The target is the antitoxin SocA-like Panacea domain-containing protein from Bifidobacteriaceae.

Target sequence: MTTALELANLFIKAHGYDLILNNVRLNTLVYWAQVESFRIWQKPVFTDHVEAWLMGPVALEVFQAFKGYGKRRLVLPRGEIASDQLSLSLVADVMDKYGFLTTYDLVCFTQRPGSAWQLAYQQGAESQITEDLILASTDGVVQPKSQGSLAAAIEQVNRTWPNTFRILKNA

Starting nanobody, numbered sequentially along the chain: QVQLVESGGGLVQAGGSLRLSCAASGFTGSIYNMAWYRQAPGKEREWVAAIDVEWDPTKYADSVKGRFTISRDNAKNTVYLQMNSLKPEDTAVYYCYVYSERKYWGQGTQVTVSA

Predicted complex (target, then binder):
């Protein structure tokens, strides 16, 4: 069983130079790896808790490792790097489905109504996104490539929080 | 020593306005999130508004959208909650929240809105 930080370090090692990974995007991709693990393998890839923060899902240990970088690109892993076949497969799958979304698109998709993030966040900022919430949500079923799903997510999030993520459109 | 000091609470008539302030001091590292929560008697503490310090977006609970505005002054590490069009259901103790290396809470300031 890998940690969320070891998985984050694998995202950076594998893709830190071919994509711009900021702290928000990295934490969100780590979250989607957990969702993909539930979808494909019916088990978690890591046991770290994930919280619903204002900017998206956060594994605290990943945030702590990369805090202070602000919006800057992350290119250097911090600590051990996941190397097991499950982690490698999940990183590849997540990058195929989510990796080239802009930070704005990814955040809107992740925060859409019916998402696990949204279900946790309405209970309070920084509430835990549990396995039960992921399973009760549409996160395991709806993907950005599904017809209309990304556009609908962007529209719905901008309706709920007008102008909140406008700064991310130019990032 | 980390301190969060709320001020600006009080008694106000429905339809009125108040501005809450929370001065944050004693932090050795960066502040990443600031928020306001409230707790009415006999109820659970609920989130009201939040601001992300690094990325600057704000969010509001549905019950306060359009009436409350969260803002901050980076130079003073101070967060504000401008509360307009106050209603009796806004009566609560309002708590400042800050995340830095851990989660910090203020002691609270009472807001009472009379009919």
């Amino acid at each position: 069983m890998t940690t969320a930080l070891e998985l984050a370090n694998l995202f950076i090692k594998a893709h830190g130079y071919d994509l711009i990974l900021n702290n928000v995007r990295l934490n969100t991709l780590v979250y989607w790896a957990q969702v993909e693990s539930f979808r494909i393998w019916q088990k978690p890839v890591f046991t770290d808790h994930v919280e619903a923060w204002l900017m998206g899902p956060v594994a605290l240990e990943v945030f702590q490792a990369f805090k202070g970088y602000g919006k800057r690109r992350l290119v250097l892993p911090r600590g051990e790097i996941a190397s097991d076949q499950l982690s490698l497969s999940l990183v590849a799958d997540v990058m195929d489905k989510y990796g080239f979304l802009t930070t704005y698109d990814l955040v809107c998709f992740t925060q859409r109504p019916g998402s696990a993030w949204q279900l946790a966040y309405q209970q309070g900022a920084e509430s835990q996104i549990t396995e039960d919430l992921i399973l009760a949500s549409t996160d395991g079923v709806v993907q950005p490539k599904s017809q209309g799903s990304l556009a609908a997510a962007i529209e719905q999030v901008n309706r709920t929080w007008p102008n909140t993520f406008r700064i991310l459109k130019n990032a | 020593q980390v301190q969060l000091v709320e001020s600006g609470g009080g008694l106000v008539q429905a339809g009125g306005s108040l501005r809450l302030s929370c001065a944050a001091s004693g932090f050795t590292g960066s502040i990443y999130n600031m928020a306001w929560y409230r707790q009415a008697p006999g109820k659970e503490r609920e989130w009201v508004a939040a601001i992300d310090v690094e990325w600057d977006p704000t969010k509001y609970a549905d019950s306060v959208k359009g009436r409350f505005t969260i803002s901050r002054d980076n130079a003073k590490n101070t967060v504000y909650l401008q509360m307009n069009s106050l209603k009796p259901e806004d009566t609560a103790v309002y708590y400042c929240y800050v995340y830095s290396e851990r989660k910090y809470w203020g002691q609270g300031t009472q807001v009472t809105v009379s009919a």

All structures and binding effects here come from computation, not measurement.

Problem: The starting nanobody is the working design. Its CDR2 residue Trp55 packs against the target's Asn22, Val24, Met55, Lys71 and Leu168. What follows from changing tryptophan 55 to phenylalanine?

Solution: A large predicted loss. The candidate has no reliable pose, so its contacts cannot be read. The smaller ring probably covers too little of this broad patch.

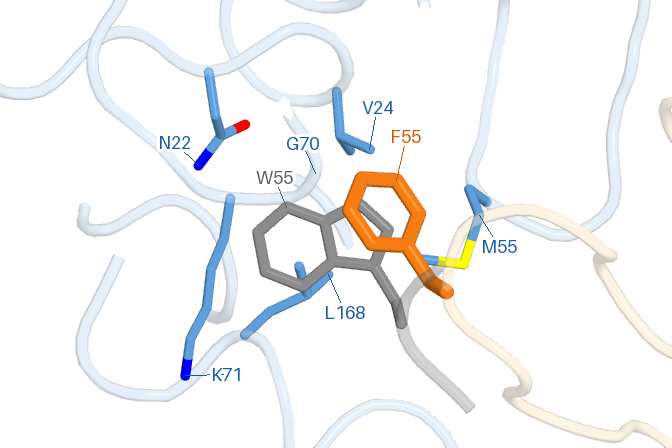
Tryptophan 55 to phenylalanine near target Val24, Met55 and Lys71, with the old side chain gray, the new one orange and target residues blue. These views use one predicted model apiece and draw its polar contacts as dashes; the text follows the consensus of the predictions, so the two can differ.

Problem: In CDR3, Tyr99 lies against the target's Trp53, Leu60 and Phe63 and hydrogen-bonds to Gln64, while Lys103 forms salt bridges with target Glu51 and Glu126. How does tyrosine 99 to tryptophan fare together with lysine 103 to asparagine?

Solution: The pair is predicted to be strongly deleterious, and the binding mode becomes uncertain. Extra bulk, the lost hydroxyl or the lost charge could each be responsible.

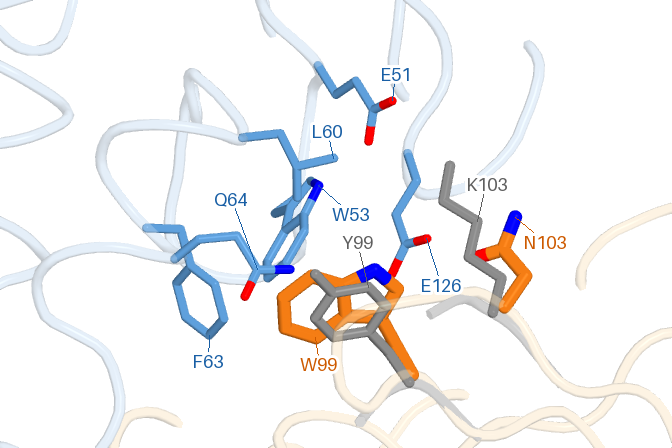
Tyrosine 99 to tryptophan and lysine 103 to asparagine, overlaid on the earlier pose near target Glu51, Trp53 and Glu126.

Problem: Tyrosine 99 to phenylalanine keeps the ring that meets target Trp53, Leu60 and Phe63 but removes the hydroxyl. What is the effect?

Solution: The candidate underperforms in silico and cannot be placed with confidence. The hydroxyl seems to matter, plausibly through the bond to target Gln64.

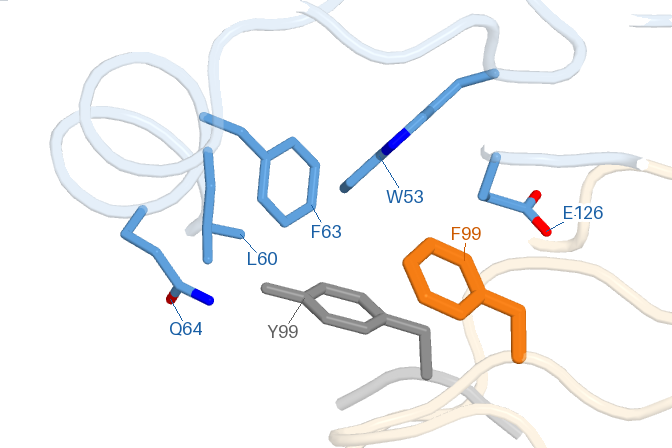
Tyrosine 99 to phenylalanine beside target Trp53, Phe63 and Gln64.

Problem: Lys59 in CDR2 runs along the target's Leu54, Tyr121, Trp161, Thr164 and Phe165, hydrogen-bonding to Gln111 and the Leu54 backbone. How does lysine 59 to valine compare?

Solution: It is a much poorer predicted binder, with no dependable pose. Valine is hydrophobic, but it probably lacks the reach to fill this site and has no amine for the polar partners.

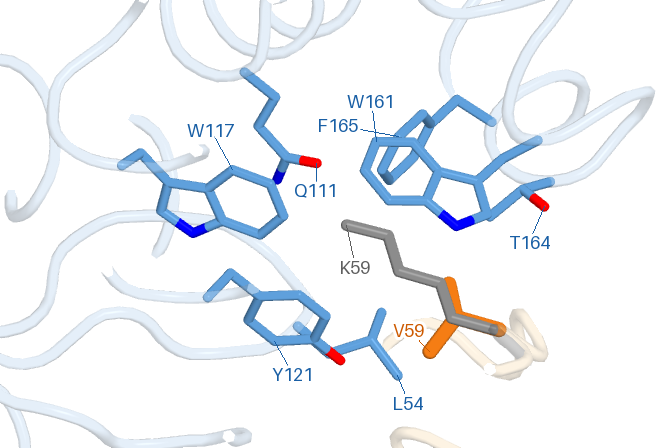
Lysine 59 to valine, overlaid on the earlier pose near target Leu54, Gln111, Tyr121 and Trp161.

Problem: Tyr97 in CDR3 both packs against and hydrogen-bonds to target Glu126. What happens when tyrosine 97 to phenylalanine joins tyrosine 99 to phenylalanine, at the residue bonded to target Gln64?

Solution: The predicted loss is large and the pose is unresolved. Since Phe99 alone costs less, the Tyr97 hydroxyl probably contributes too.

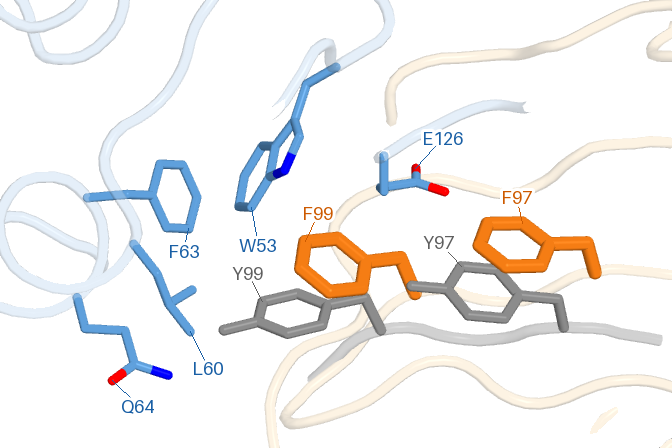
Tyrosines 97 and 99 to phenylalanine near target Trp53, Gln64 and Glu126.

Problem: Asn33 in CDR1 hydrogen-bonds to target Glu126, and the backbone of CDR3's Glu101 bonds to target Gln64. What comes of asparagine 33 to lysine with glutamate 101 to aspartate?

Solution: These edits are predicted to impair binding severely, leaving no trustworthy contacts. Lysine complements glutamate in charge yet may be too long here, though the shorter residue at 101 could also be at fault.

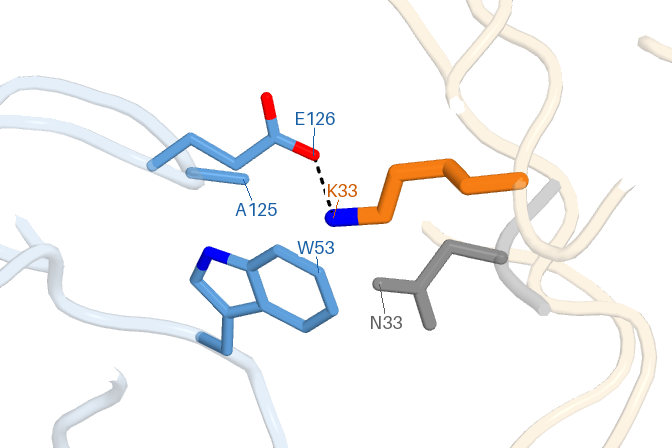
Asparagine 33 to lysine near target Trp53, Ala125 and Glu126.

Problem: The next candidate pairs asparagine 33 to aspartate with tyrosine 99 to phenylalanine, altering the partners of target Glu126 and Gln64. Where does it land?

Solution: It is a poorer predicted binder whose placement is uncertain. Aspartate might repel Glu126, but Phe99 alone gives a broadly similar loss, so no separate penalty is established.

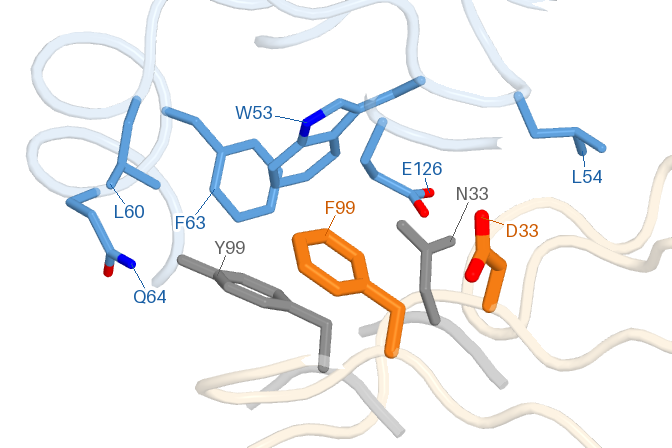
Asparagine 33 to aspartate and tyrosine 99 to phenylalanine near target Trp53, Gln64 and Glu126.

Problem: Tyr32 in CDR1 rests on target Phe63 and Lys67, and Trp55 covers the patch around target Val24 and Met55. What do tyrosine 32 to serine and tryptophan 55 to tyrosine do together?

Solution: The candidate underperforms badly in silico and yields no convincing pose. Both edits shrink an aromatic side chain, so lost packing is a likely cause, although their shares cannot be separated.

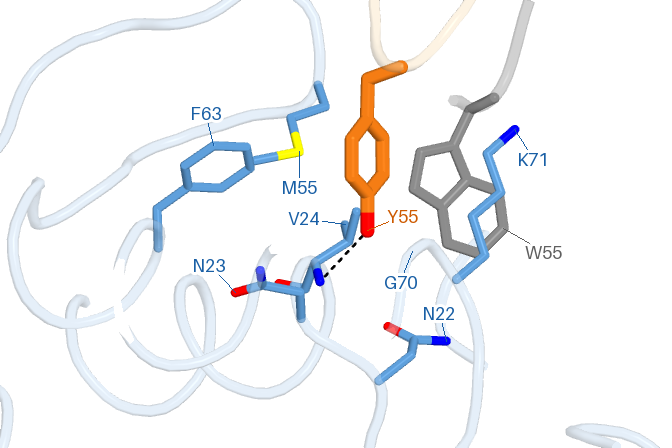
Tryptophan 55 to tyrosine near target Asn22, Val24, Met55 and Lys71.

Problem: Thr58 in CDR2 only grazes target Thr164. What is expected from threonine 58 to tyrosine?

Solution: The edit is predicted to be strongly deleterious, with no reliable binding mode. So light a contact does not explain this. Perhaps the ring crowds the interface or disturbs the loop.

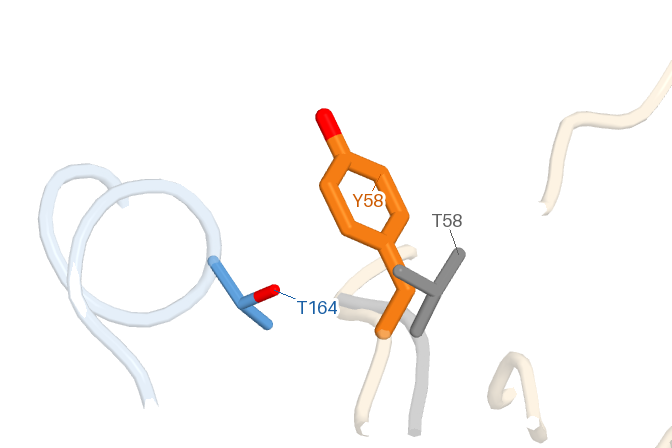
Threonine 58 to tyrosine beside target Thr164.

Problem: Ala50 in CDR2 brushes target Leu54 and Tyr121, while Lys103 pairs with target Glu51 and Glu126. How does alanine 50 to valine with lysine 103 to methionine perform?

Solution: A large predicted loss follows, and the pose is in doubt. Methionine cannot form the salt bridges, and valine may need more room than is available. Neither edit is tested alone.

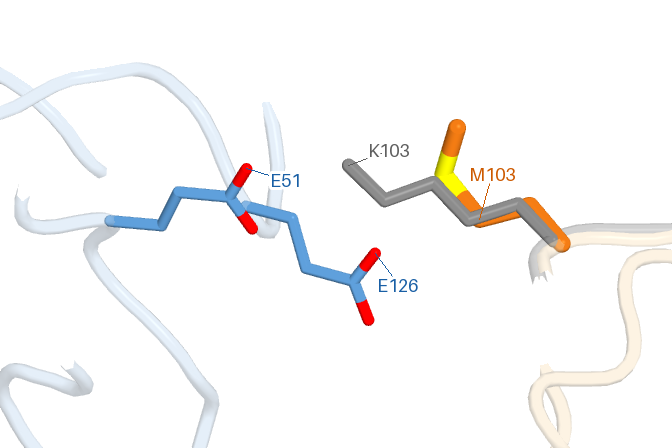
Lysine 103 to methionine, overlaid on the earlier pose near target Glu51 and Glu126.

Problem: Tyr97 engages target Glu126, whereas CDR3's Ser100 makes no lasting contact. What results from tyrosine 97 to valine plus serine 100 to tyrosine?

Solution: This is a far poorer predicted binder, without a credible pose. Losing the ring and hydroxyl at Glu126 could account for it, but the role of Tyr100 is unknown.

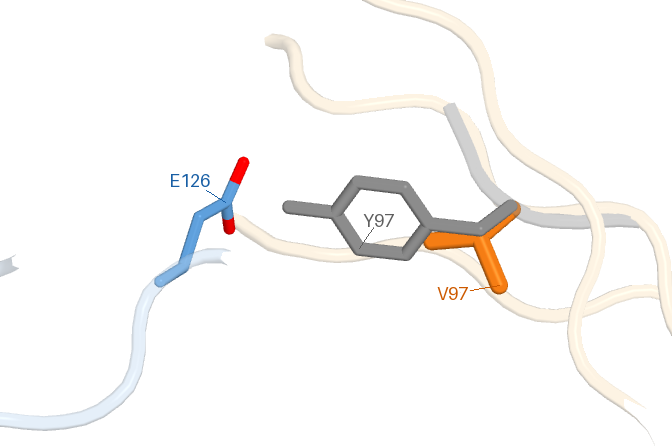
Tyrosine 97 to valine, overlaid on the earlier pose beside target Glu126.

Problem: Tyrosine 32 to phenylalanine retains the ring that sits on target Phe63 and Lys67. How does it compare with the working design?

Solution: It is predicted to impair binding greatly, and its position on the target is unclear. The packing contacts do not explain the loss, which suggests a role for the hydroxyl, also absent from Ser32.

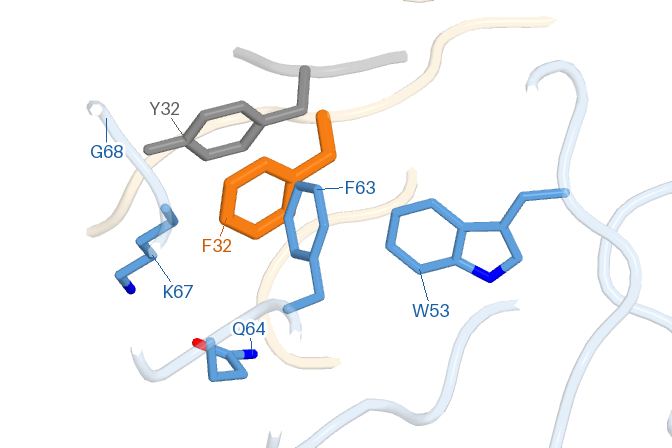
Tyrosine 32 to phenylalanine near target Phe63, Gln64 and Lys67.

Problem: What happens with tyrosine 97 to proline, at the binder residue that packs against and bonds to target Glu126?

Solution: The candidate underperforms by a wide margin in silico, with no settled pose. Like phenylalanine and valine, proline offers Glu126 no side-chain hydrogen bond, and it may also distort the backbone.

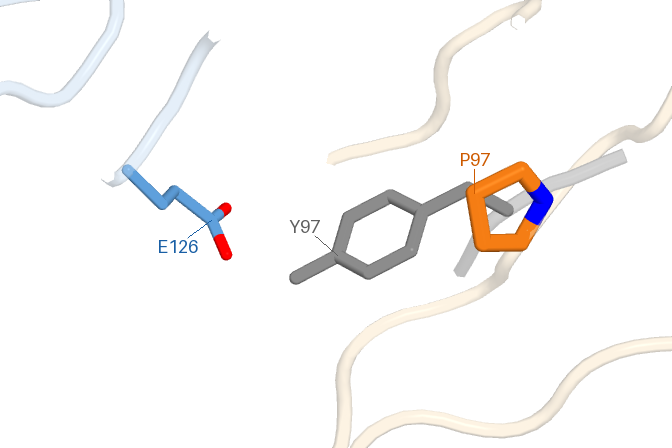
Tyrosine 97 to proline, overlaid on the earlier pose beside target Glu126.

Problem: Tyrosine 99 to methionine puts a flexible chain where the ring meets target Trp53, Leu60 and Phe63 and the hydroxyl meets Gln64. What is the outcome?

Solution: The predicted loss is large, and no pose is dependable. Methionine does worse than phenylalanine, suggesting that both ring and hydroxyl contribute.

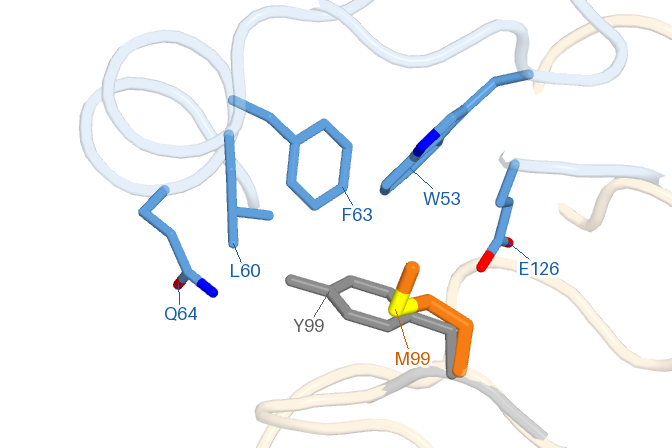
Tyrosine 99 to methionine, overlaid on the earlier pose near target Trp53, Phe63 and Gln64.

Problem: Pro57 in CDR2 packs against the target's Leu54, Met55 and Thr164. How does proline 57 to alanine fare?

Solution: It brings a large predicted gain, and this candidate becomes the working design. Ala57 touches the same residues only lightly, so added contact is not the explanation. Removing proline's constraint may let the loop seat its other side chains better.

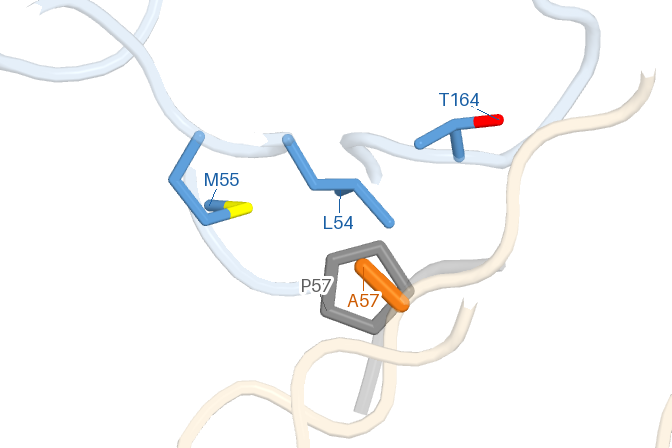
Proline 57 to alanine beside target Leu54, Met55 and Thr164.

Problem: In the working design with Ala57, Asn33 hydrogen-bonds to target Glu126, and CDR2's Glu54 skims target Lys67, Gly70 and Lys71. What do asparagine 33 to threonine and glutamate 54 to methionine do?

Solution: The pair is predicted to improve binding, and both edits are kept. Thr33 preserves the bond to Glu126 and adds packing, while Met54 settles against target Phe63, Lys67 and Gly70. Elsewhere, binder Ser30 gains a hydrogen bond to Lys67, and Tyr32 leaves Lys67 and gains contact with target Trp53 and Leu60. Binder Trp47 loses touch with target Gly124, and Lys59 loses its bond to the Leu54 backbone. Closer nonpolar packing probably outweighs these losses, but neither edit can be credited alone.

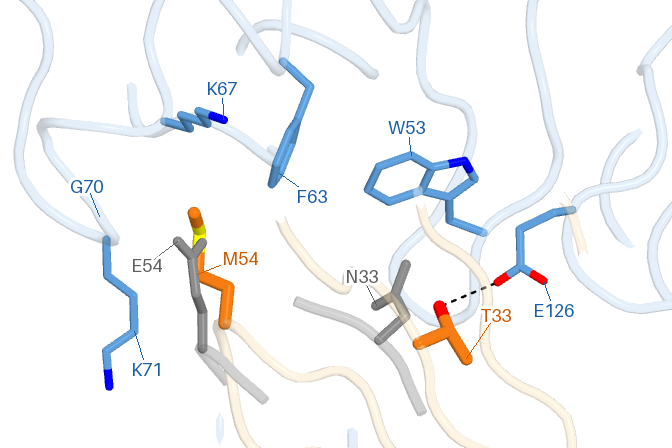
Asparagine 33 to threonine and glutamate 54 to methionine near target Phe63, Lys67, Gly70 and Glu126.

The best design overall carries Thr33, Met54 and Ala57. It is a far better predicted binder than the start, with a confidently modelled interface.

Final sequence: QVQLVESGGGLVQAGGSLRLSCAASGFTGSIYTMAWYRQAPGKEREWVAAIDVMWDATKYADSVKGRFTISRDNAKNTVYLQMNSLKPEDTAVYYCYVYSERKYWGQGTQVTVSA

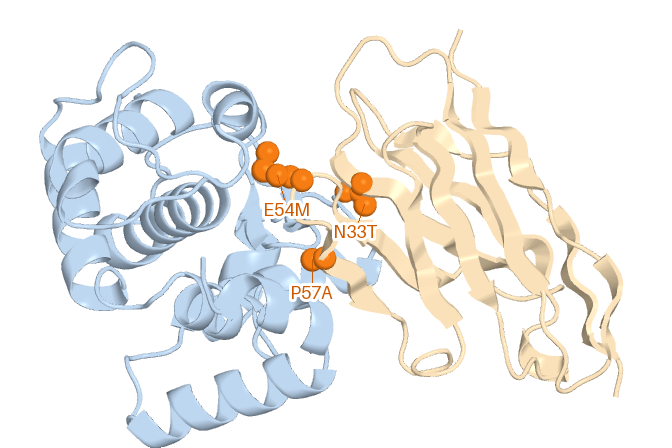
The final complex, with the target pale blue, the binder pale orange and the changed side chains as orange spheres.

The predictions favor large aromatics on this target's exposed hydrophobic patches. Binder Trp55 covers target Val24, Met55 and Lys71, and Tyr32 ends up on Trp53, Leu60 and Phe63, bonding to Gln64. Position 59 favors lysine's long chain and polar tip, which lie against target Tyr121 and Trp161 and reach Gln111.

The acidic patch appears to want hydrogen-bond donors: binder Thr33 and Tyr97 for target Glu126, and Tyr99 for Glu51 in the final model. Lys103 is reasonable to keep, though it finally only packs on Glu126 and was never changed alone.

In CDR2, the models prefer alanine to proline at 57, and favor methionine at 54 when paired with Thr33. They argue against stripping the hydroxyl from tyrosine 32, 97 or 99, shrinking Trp55 or Lys59, and putting a bulky ring at 58.